# A nanobody interface with a DUF1971 protein

The target is a DUF1971 domain-containing protein from Qipengyuania mesophila, possibly just one domain of the full protein.

Target sequence: MNAARLETYRTIGPFDERTLPQGLLKEHRLKAGCWGRLDMIAGEVLLVWDDGNGAPVRLGEGDIAVIPPARPHHLEPQCAFSLSIAFQHQF

Starting nanobody: QVQLQESGGGLVQAGGSLRLSCAASGNIGGIVRMGWYRQAPGKEREFVAGIEDDDTNFADSVKGRFTISRDNAKNTVYLQMNSLKPEDTAVYYCAAFDYEEMEWYWGQGTQVTVSS

Predicted structure:
């Protein structure tokens, strides 16, 4: 796979503890062809891979994580937080 | 596609109550989280209340006055608004999050006006 040429087609958020859809705190996955870009605005969450392949990713203020299509994962808030999520596709 | 239809808005005196309803239809299999937002003239849309499974949460400005409930058989969510204040005057929007598409769907809104 060459370096991804990703284009954002939708952004949701920003979210805090009250507004983040709770299903994102449980195992889920993005559909085929869809990448997620998680932008941390404040606080701290863990991005946990639920496929047994890789350590949790600690995300604090200003951190970015990219979630590939179809990979099972969930978020674990560590404190009060704010984050945004962009959905991307290859072009 | 998900369609959301709000009802129950209107004019009420301060201290009064209203119950809003939002019926979801269409491809609702991915809809688990629903809720209410509101937008007053000249202000940005703000969160009011949300329900996901049995969990509920509220904006601080409405805690203790508003409750939210859901009838899964009718795919309908309700916002019971008690002890209404003029500051609650706004267009109230139903929102639903579709986990399959990772997308919010919005109703067209229902006006709530609280007079003193």
């Amino acid at each position: 796979m060459n370096a991804a040429r990703l284009e954002t087609y939708r952004t949701i958020g920003p979210f805090d503890e009250r507004t983040l859809p709770q299903g994102l705190l449980k195992e889920h996955r993005l559909k085929a062809g869809c990448w997620g870009r998680l932008d941390m605005i404040a606080g701290e969450v863990l991005l946990v891979w639920d496929d047994g392949n890789g350590a949790p990713v600690r995300l604090g203020e200003g951190d970015i994580a990219v979630i590939p299509p179809a990979r099972p994962h969930h978020l674990e808030p560590q404190c009060a937080f704010s984050l945004s999520i962009a959905f991307q596709h290859q072009f | 596609q998900v369609q959301l239809q709000e009802s129950g808005g209107g004019l009420v005196q301060a201290g009064g109550s209203l119950r809003l309803s939002c019926a979801a239809s269409g491809n609702i299999g991915g809809i688990v989280r629903m809720g209410w937002y509101r937008q007053a003239p000249g202000k940005e849309r703000e969160f009011v209340a949300g329900i996901e499974d049995d969990d509920t949460n509220f904006a601080d400005s409405v805690k203790g006055r508003f409750t939210i409930s859901r009838d899964n058989a009718k795919n309908t969510v309700y916002l019971q608004m008690n002890s209404l204040k003029p500051e609650d005057t706004a267009v109230y929007y139903c929102a639903a999050f579709d986990y399959e598409e990772m997308e919010w769907y919005w109703g067209q809104g229902t006006q709530v006006t609280v007079s003193s």

The site centres on the target's stretch from Phe15 to Lys31, mostly loop with a short helix at Gln22 to Leu24. Strands contribute Arg10, Ile12 and Phe87. Numbering is sequential along each chain and follows no antibody scheme.

All structures and outcomes here are computed, with no experiment behind them. Each mutant is built from and compared with the current lead, initially the starting nanobody.

## The Lys31 edge and the target's short helix

Following E101D, predicted affinity decreases sharply. The binder's Glu101, in CDR3, forms a salt bridge with target Lys31 and a backbone hydrogen bond to target Arg10. Aspartate keeps the charge but is one carbon shorter, so reach may matter in this design. The mutant has no reliable modelled pose in which to check.

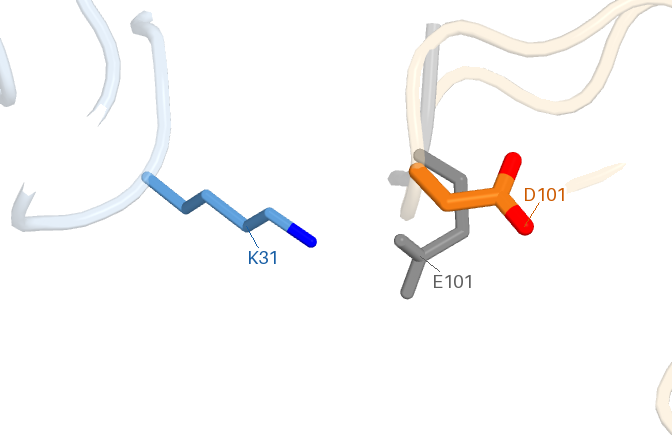
E101D near target Lys31, overlaid on the earlier pose, with the old side chain gray, the new one orange and the target blue. The close-ups each come from a single predicted structure, whose polar contacts are dashed; some don't hold up in repeat predictions, and the text doesn't count them.

For E52K with Y99F, binding is expected to fall steeply. The binder's Glu52 and Tyr99 both hydrogen-bond to the backbone of target Gln22 and Gly23. Lysine reverses one charge and phenylalanine removes a hydroxyl, so both sets of bonds may suffer. No convincing pose emerges.

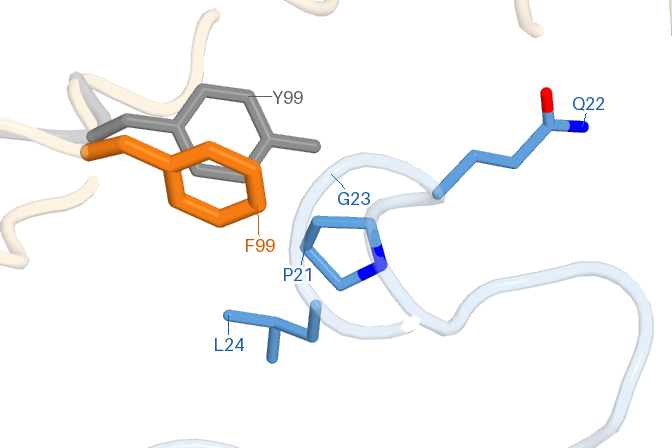
Y99F overlaid on the earlier pose, with target Pro21 to Leu24.

Carrying D55E, A59D and Y99V, the binder is predicted to bind worse than the current lead. In CDR2, Glu55 hydrogen-bonds to target Gln22, which Asp55 rested against, and Asp59 makes a salt bridge to target Arg18, which alanine only grazed. However, Val99 keeps none of the tyrosine's hydrogen bonds or packing, and binder Arg33 loses contact with target Pro21. The losses may outweigh the new polar contacts.

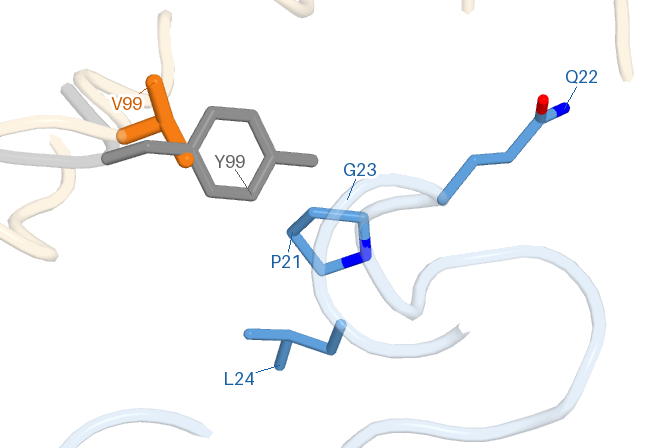
Y99V beside target Pro21 to Leu24.

## Around target Arg18, Pro21 and Ile12

When R33E, D54G and F58Y are introduced, the predicted complex is much weaker, with no dependable pose. Binder Arg33, in CDR1, hydrogen-bonds to the backbone of target Arg18 and lies against Pro21. Glutamate cannot donate that bond, making it the likeliest cause, since binder Asp54 and Phe58 have little contact to lose.

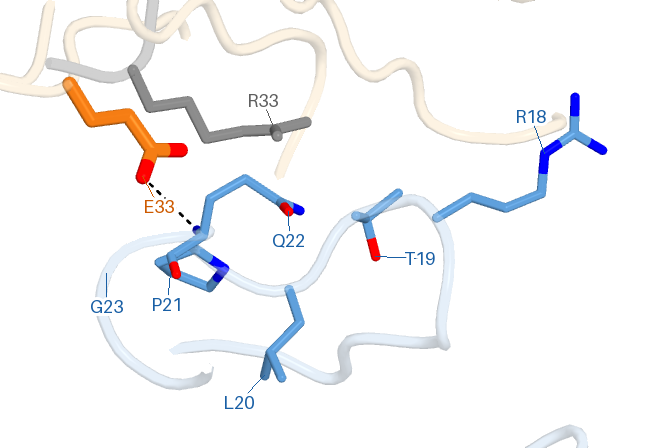
R33E beside target Arg18 to Gly23.

Predicted affinity drops heavily with F97L alone. The binder's Phe97 sits against target Ile12 and Pro21. Leucine is also hydrophobic, but it lacks the flat aromatic face that stacks well on proline, which may be why no settled pose is found.

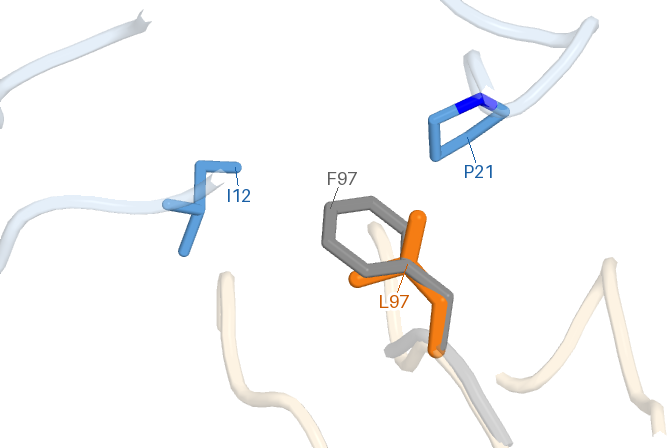
F97L overlaid on the earlier pose, with target Ile12 and Pro21.

For R33S, N57W and M102L together, binding is expected to fall a long way. Serine gives up the reach of binder Arg33, tryptophan adds bulk where Asn57 meets target Arg18, and branched leucine replaces the flexible Met102 against target Phe87. Without a trustworthy pose, these effects cannot be separated.

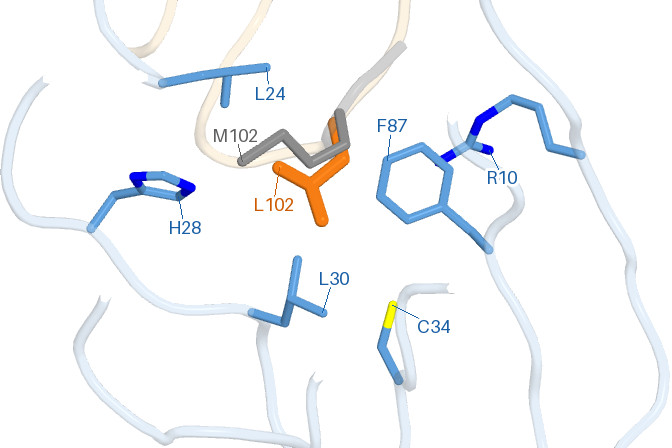
M102L overlaid on the earlier pose, with target Arg10, Leu24, Leu30 and Phe87 among its neighbours.

Carrying F97V, the binder is predicted to bind far worse than the current lead, and its placement is uncertain. Valine offers even less surface than leucine to target Ile12 and Pro21. Both results suggest that this patch needs the size or shape of a ring.

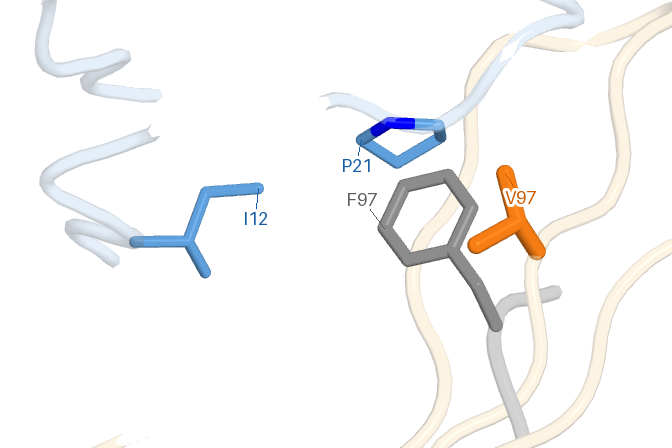
F97V beside target Ile12 and Pro21.

With Y99K and W104F, the modelled complex is much weaker and has no clear pose. Lysine puts a charge where binder Tyr99 lies over target Pro21 and Gly23. Phenylalanine shrinks the ring that binder Trp104 sets against target Ile12 and Phe15. The pair does not reveal what either mutation does alone.

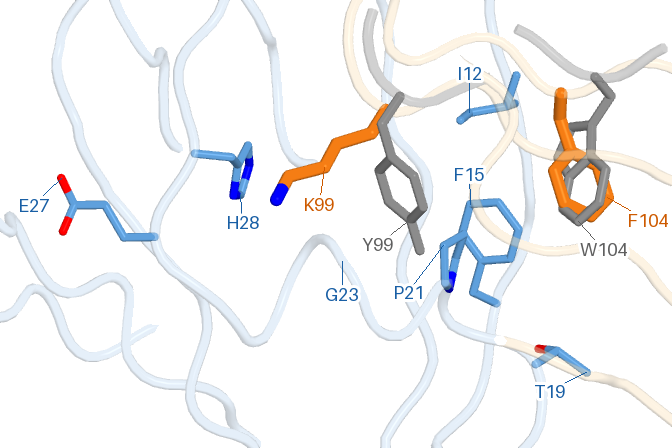
Y99K and W104F, with nearby target residues including Ile12, Phe15, Pro21 and Gly23.

## The charged rim and the CDR2 contacts

Predicted affinity decreases greatly after F97L and E101Q. The binder again loses its ring against target Ile12 and Pro21, along with the charge that pairs with target Lys31. No reliable pose remains, but F97L is already damaging alone, so this says little about glutamine.

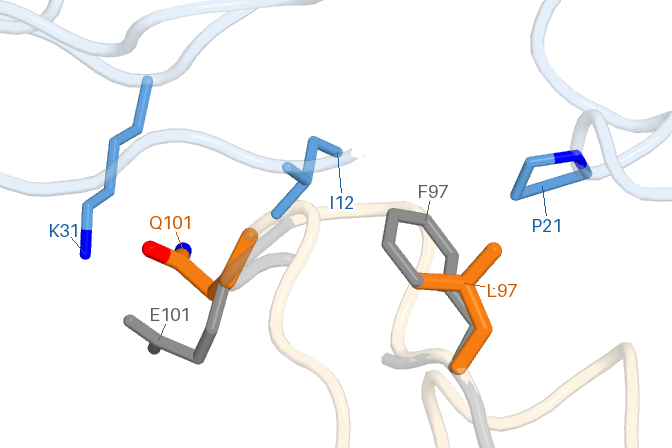
E101Q and F97L overlaid on the earlier pose, with target Ile12, Pro21 and Lys31.

For E52Q with E103D, binding is expected to fall sharply, and the binder finds no convincing placement. Neutral glutamine should accept hydrogen bonds from the target's Gln22 and Gly23 backbone less strongly than glutamate. Aspartate shortens the side chain that Glu103 uses for packing and a salt bridge with target Arg10. Either could be responsible.

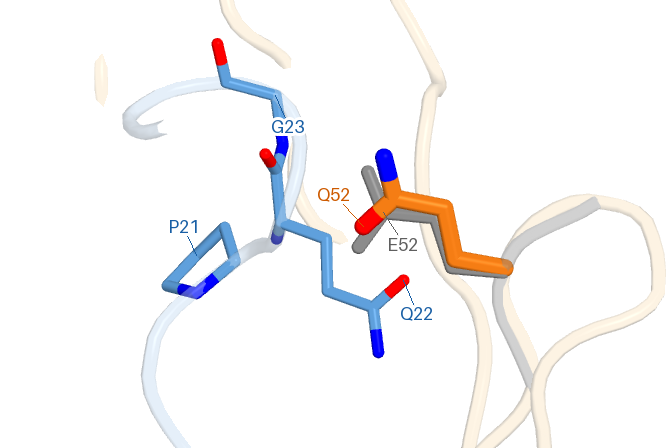
E52Q overlaid on the earlier pose, with target Pro21 to Gly23.

Carrying N57W and E101D, the binder is predicted to bind much worse than the current lead, again without a dependable pose. E101D alone gives a similar loss in this background, so the effect of tryptophan beside target Arg18 stays unknown.

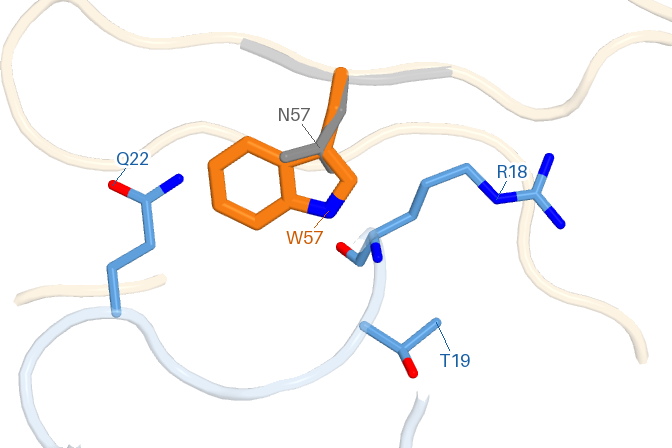
N57W overlaid on the earlier pose, with target Arg18, Thr19 and Gln22.

When N57Y and E103Y are introduced, the predicted complex is tighter. Binder Tyr57 keeps the asparagine's contact with target Arg18 and adds a hydrogen bond to Gln22. Binder Tyr103 still lies against target Arg10, though the salt bridge is gone, and binder Arg33 loses its packing on Pro21. Aromatic rings can stack well against arginine, which may explain the shared gain. This mutant becomes the current lead.

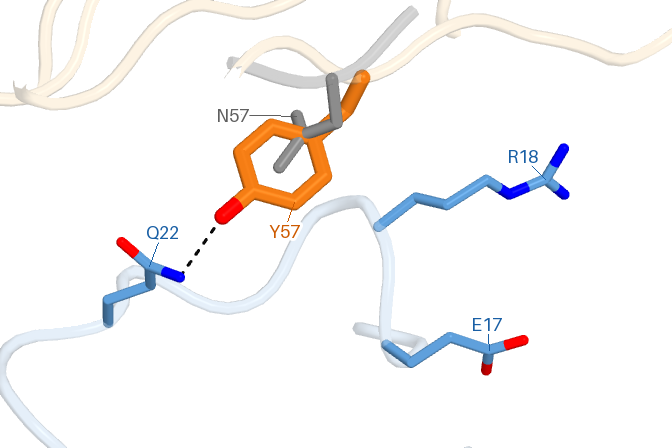
N57Y beside target Glu17, Arg18 and Gln22.

Following E101D in this background, predicted affinity is roughly maintained. Binder Glu101 now only brushes target Arg10 and Lys31, so there is probably less to lose than in the starting design. Asp101 makes a backbone hydrogen bond to Arg10, and binder Trp104 gains contact with target Pro21. The mutation is not carried forward, but it shows how much an outcome can depend on the surrounding sequence.

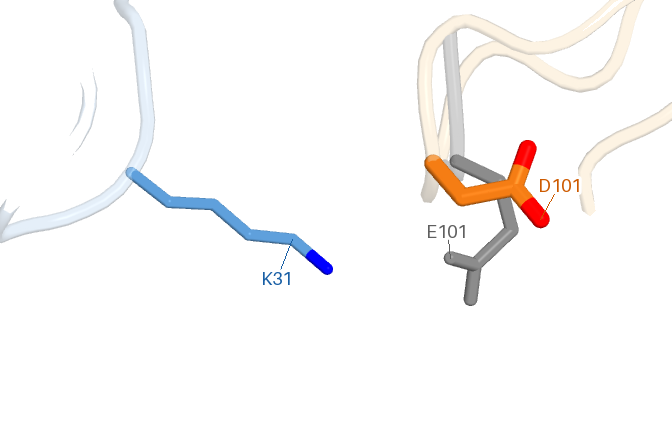
E101D near target Lys31.

For R33K, Y57D and E101Q, binding is expected to fall steeply, leaving no credible pose. In the current lead, binder Arg33 hydrogen-bonds to the backbone of target Arg18 and Leu20 and rests on Thr19. Lysine keeps the charge but lacks arginine's broad group of donors. Aspartate also removes the ring facing target Arg18, and both changes seem likelier causes than altering the loosely engaged Glu101.

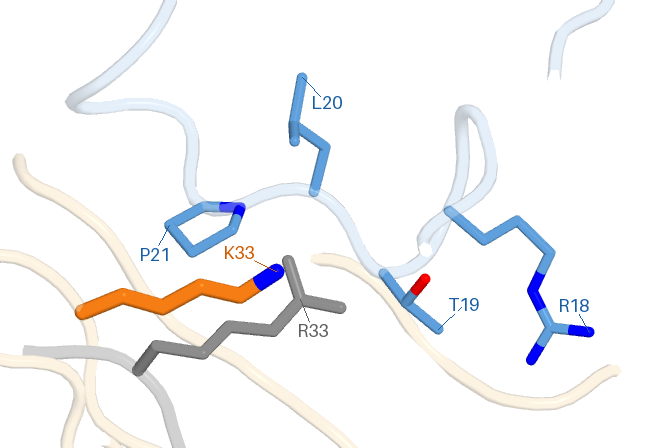
R33K beside target Arg18 to Pro21.

## The surface from target Phe15 to Leu30

Carrying V32I, F58Y and W104F, the binder is predicted to bind better than the current lead. Binder Ile32 just reaches target Pro21 and Gly23, where valine had no lasting contact. Tyr58 keeps the backbone hydrogen bond that Phe58 made to target Arg18. Phe104 lies against target Phe15 and Pro21, whereas tryptophan met Ile12 and Phe15.

Nearby, binder Arg33 regains Pro21, and Phe97 and Tyr99 pick up target Leu24. Tyr99 loses Pro21 and its hydrogen bonds to the target backbone. Better overall packing may account for the gain, though no single mutation can be credited. All three are carried into the new lead.

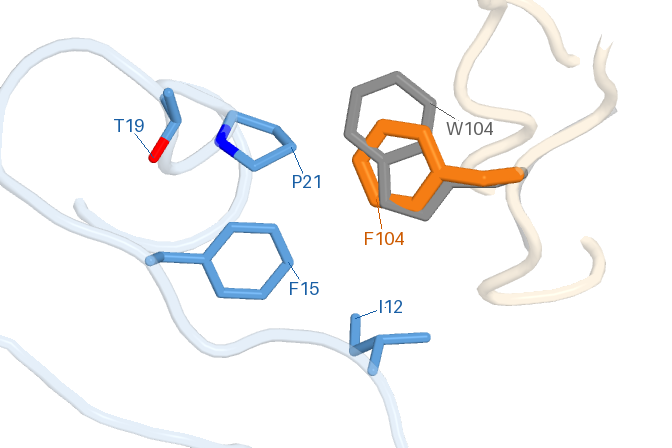
W104F beside target Ile12, Phe15, Thr19 and Pro21.

With R33W and Y57G, the modelled complex is far weaker and its pose unresolved. Tryptophan is unlikely to reproduce binder Arg33's bonds to the backbone of target Arg18 and Leu20. Glycine removes the side chain with which binder Tyr57 covers target Arg18 and Gln22.

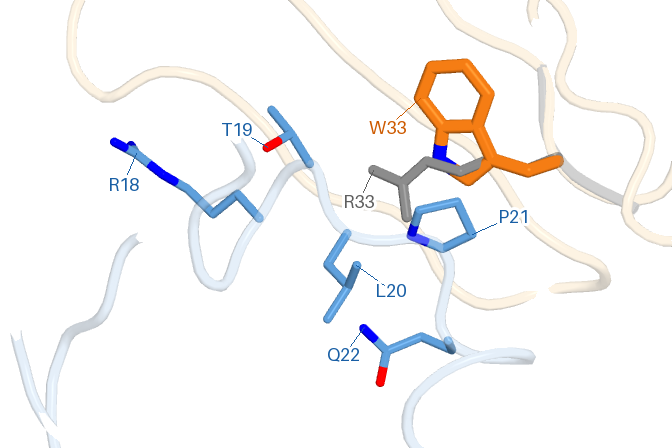
R33W overlaid on the earlier pose, with target Arg18 to Gln22.

Predicted affinity decreases drastically with R33F alone, and no reliable pose is found. Phenylalanine could in principle lie against target Thr19 and Pro21, but its side chain cannot hydrogen-bond to the loop's backbone. Every mutant that replaces binder Arg33 fares badly, which suggests that arginine's reach and donors are both needed.

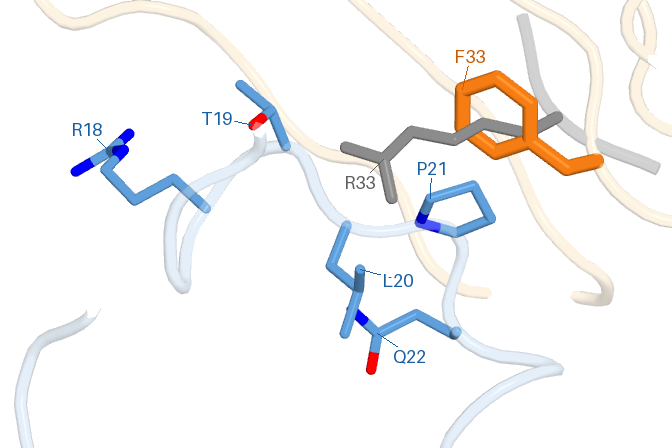
R33F beside target Arg18 to Gln22.

For Y99L, binding is expected to rise. Binder Tyr99 by now packs against target Gly23, Leu24 and His28 without its original hydrogen bonds, and leucine only skims Gly23 and Leu24. The new contacts appear elsewhere: binder Glu101 recovers its salt bridge to target Lys31, while Met102 gains a backbone hydrogen bond to target Arg10 and packing on Leu30. Binder Phe97 loses Leu24, and Glu100 loses a backbone bond to Lys31.

The smaller side chain may let CDR3 settle differently. Smaller is not necessarily better, since valine here belonged to a poorer mutant, albeit with other mutations and at a stage when tyrosine still made its bonds. Y99L is kept.

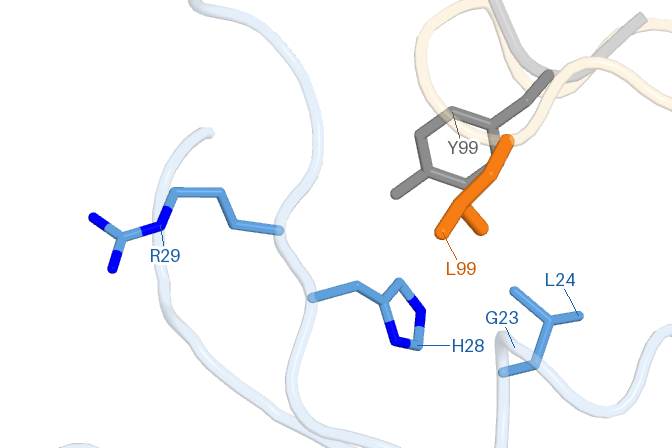
Y99L beside target Gly23, Leu24, His28 and Arg29.

## What this target wants from a binder

The best design overall carries V32I, N57Y, F58Y, Y99L, E103Y and W104F. It is predicted to bind far better than the starting nanobody, with a confidently modelled interface.

Final nanobody: QVQLQESGGGLVQAGGSLRLSCAASGNIGGIIRMGWYRQAPGKEREFVAGIEDDDTYYADSVKGRFTISRDNAKNTVYLQMNSLKPEDTAVYYCAAFDLEEMYFYWGQGTQVTVSS

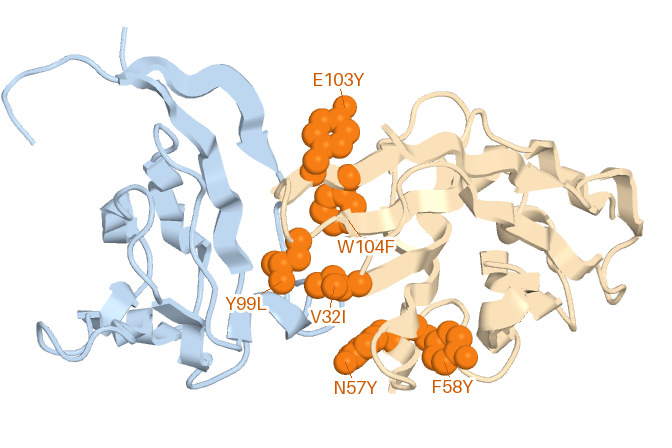
The final complex, with the target pale blue, the binder pale orange and side chains that differ from the start as orange spheres.

The predictions most clearly favor arginine at binder position 33, bonding to the backbone of the target's Arg18 loop, and phenylalanine at 97, against target Pro21. Leucine is preferred to tyrosine at 99 in the final background. Combined mutations support tyrosines at 57 and 103, against target Arg18 and Arg10, and phenylalanine at 104, against Ile12 and Phe15.

The favored design also keeps binder Glu52 on the backbone of target Gln22 and Gly23, and Met102 against target Leu24, Leu30 and Phe87, although neither is varied alone. Binder Asp53, Asp60 and Glu101 pair with target Lys26, Arg18 and Lys31, respectively.

The predictions argue against replacing Arg33, putting a smaller aliphatic residue at 97, or shortening Glu101 while its salt bridge is engaged. They also caution against trading packing and backbone hydrogen bonds around target Pro21 for extra charge pairs at the rim.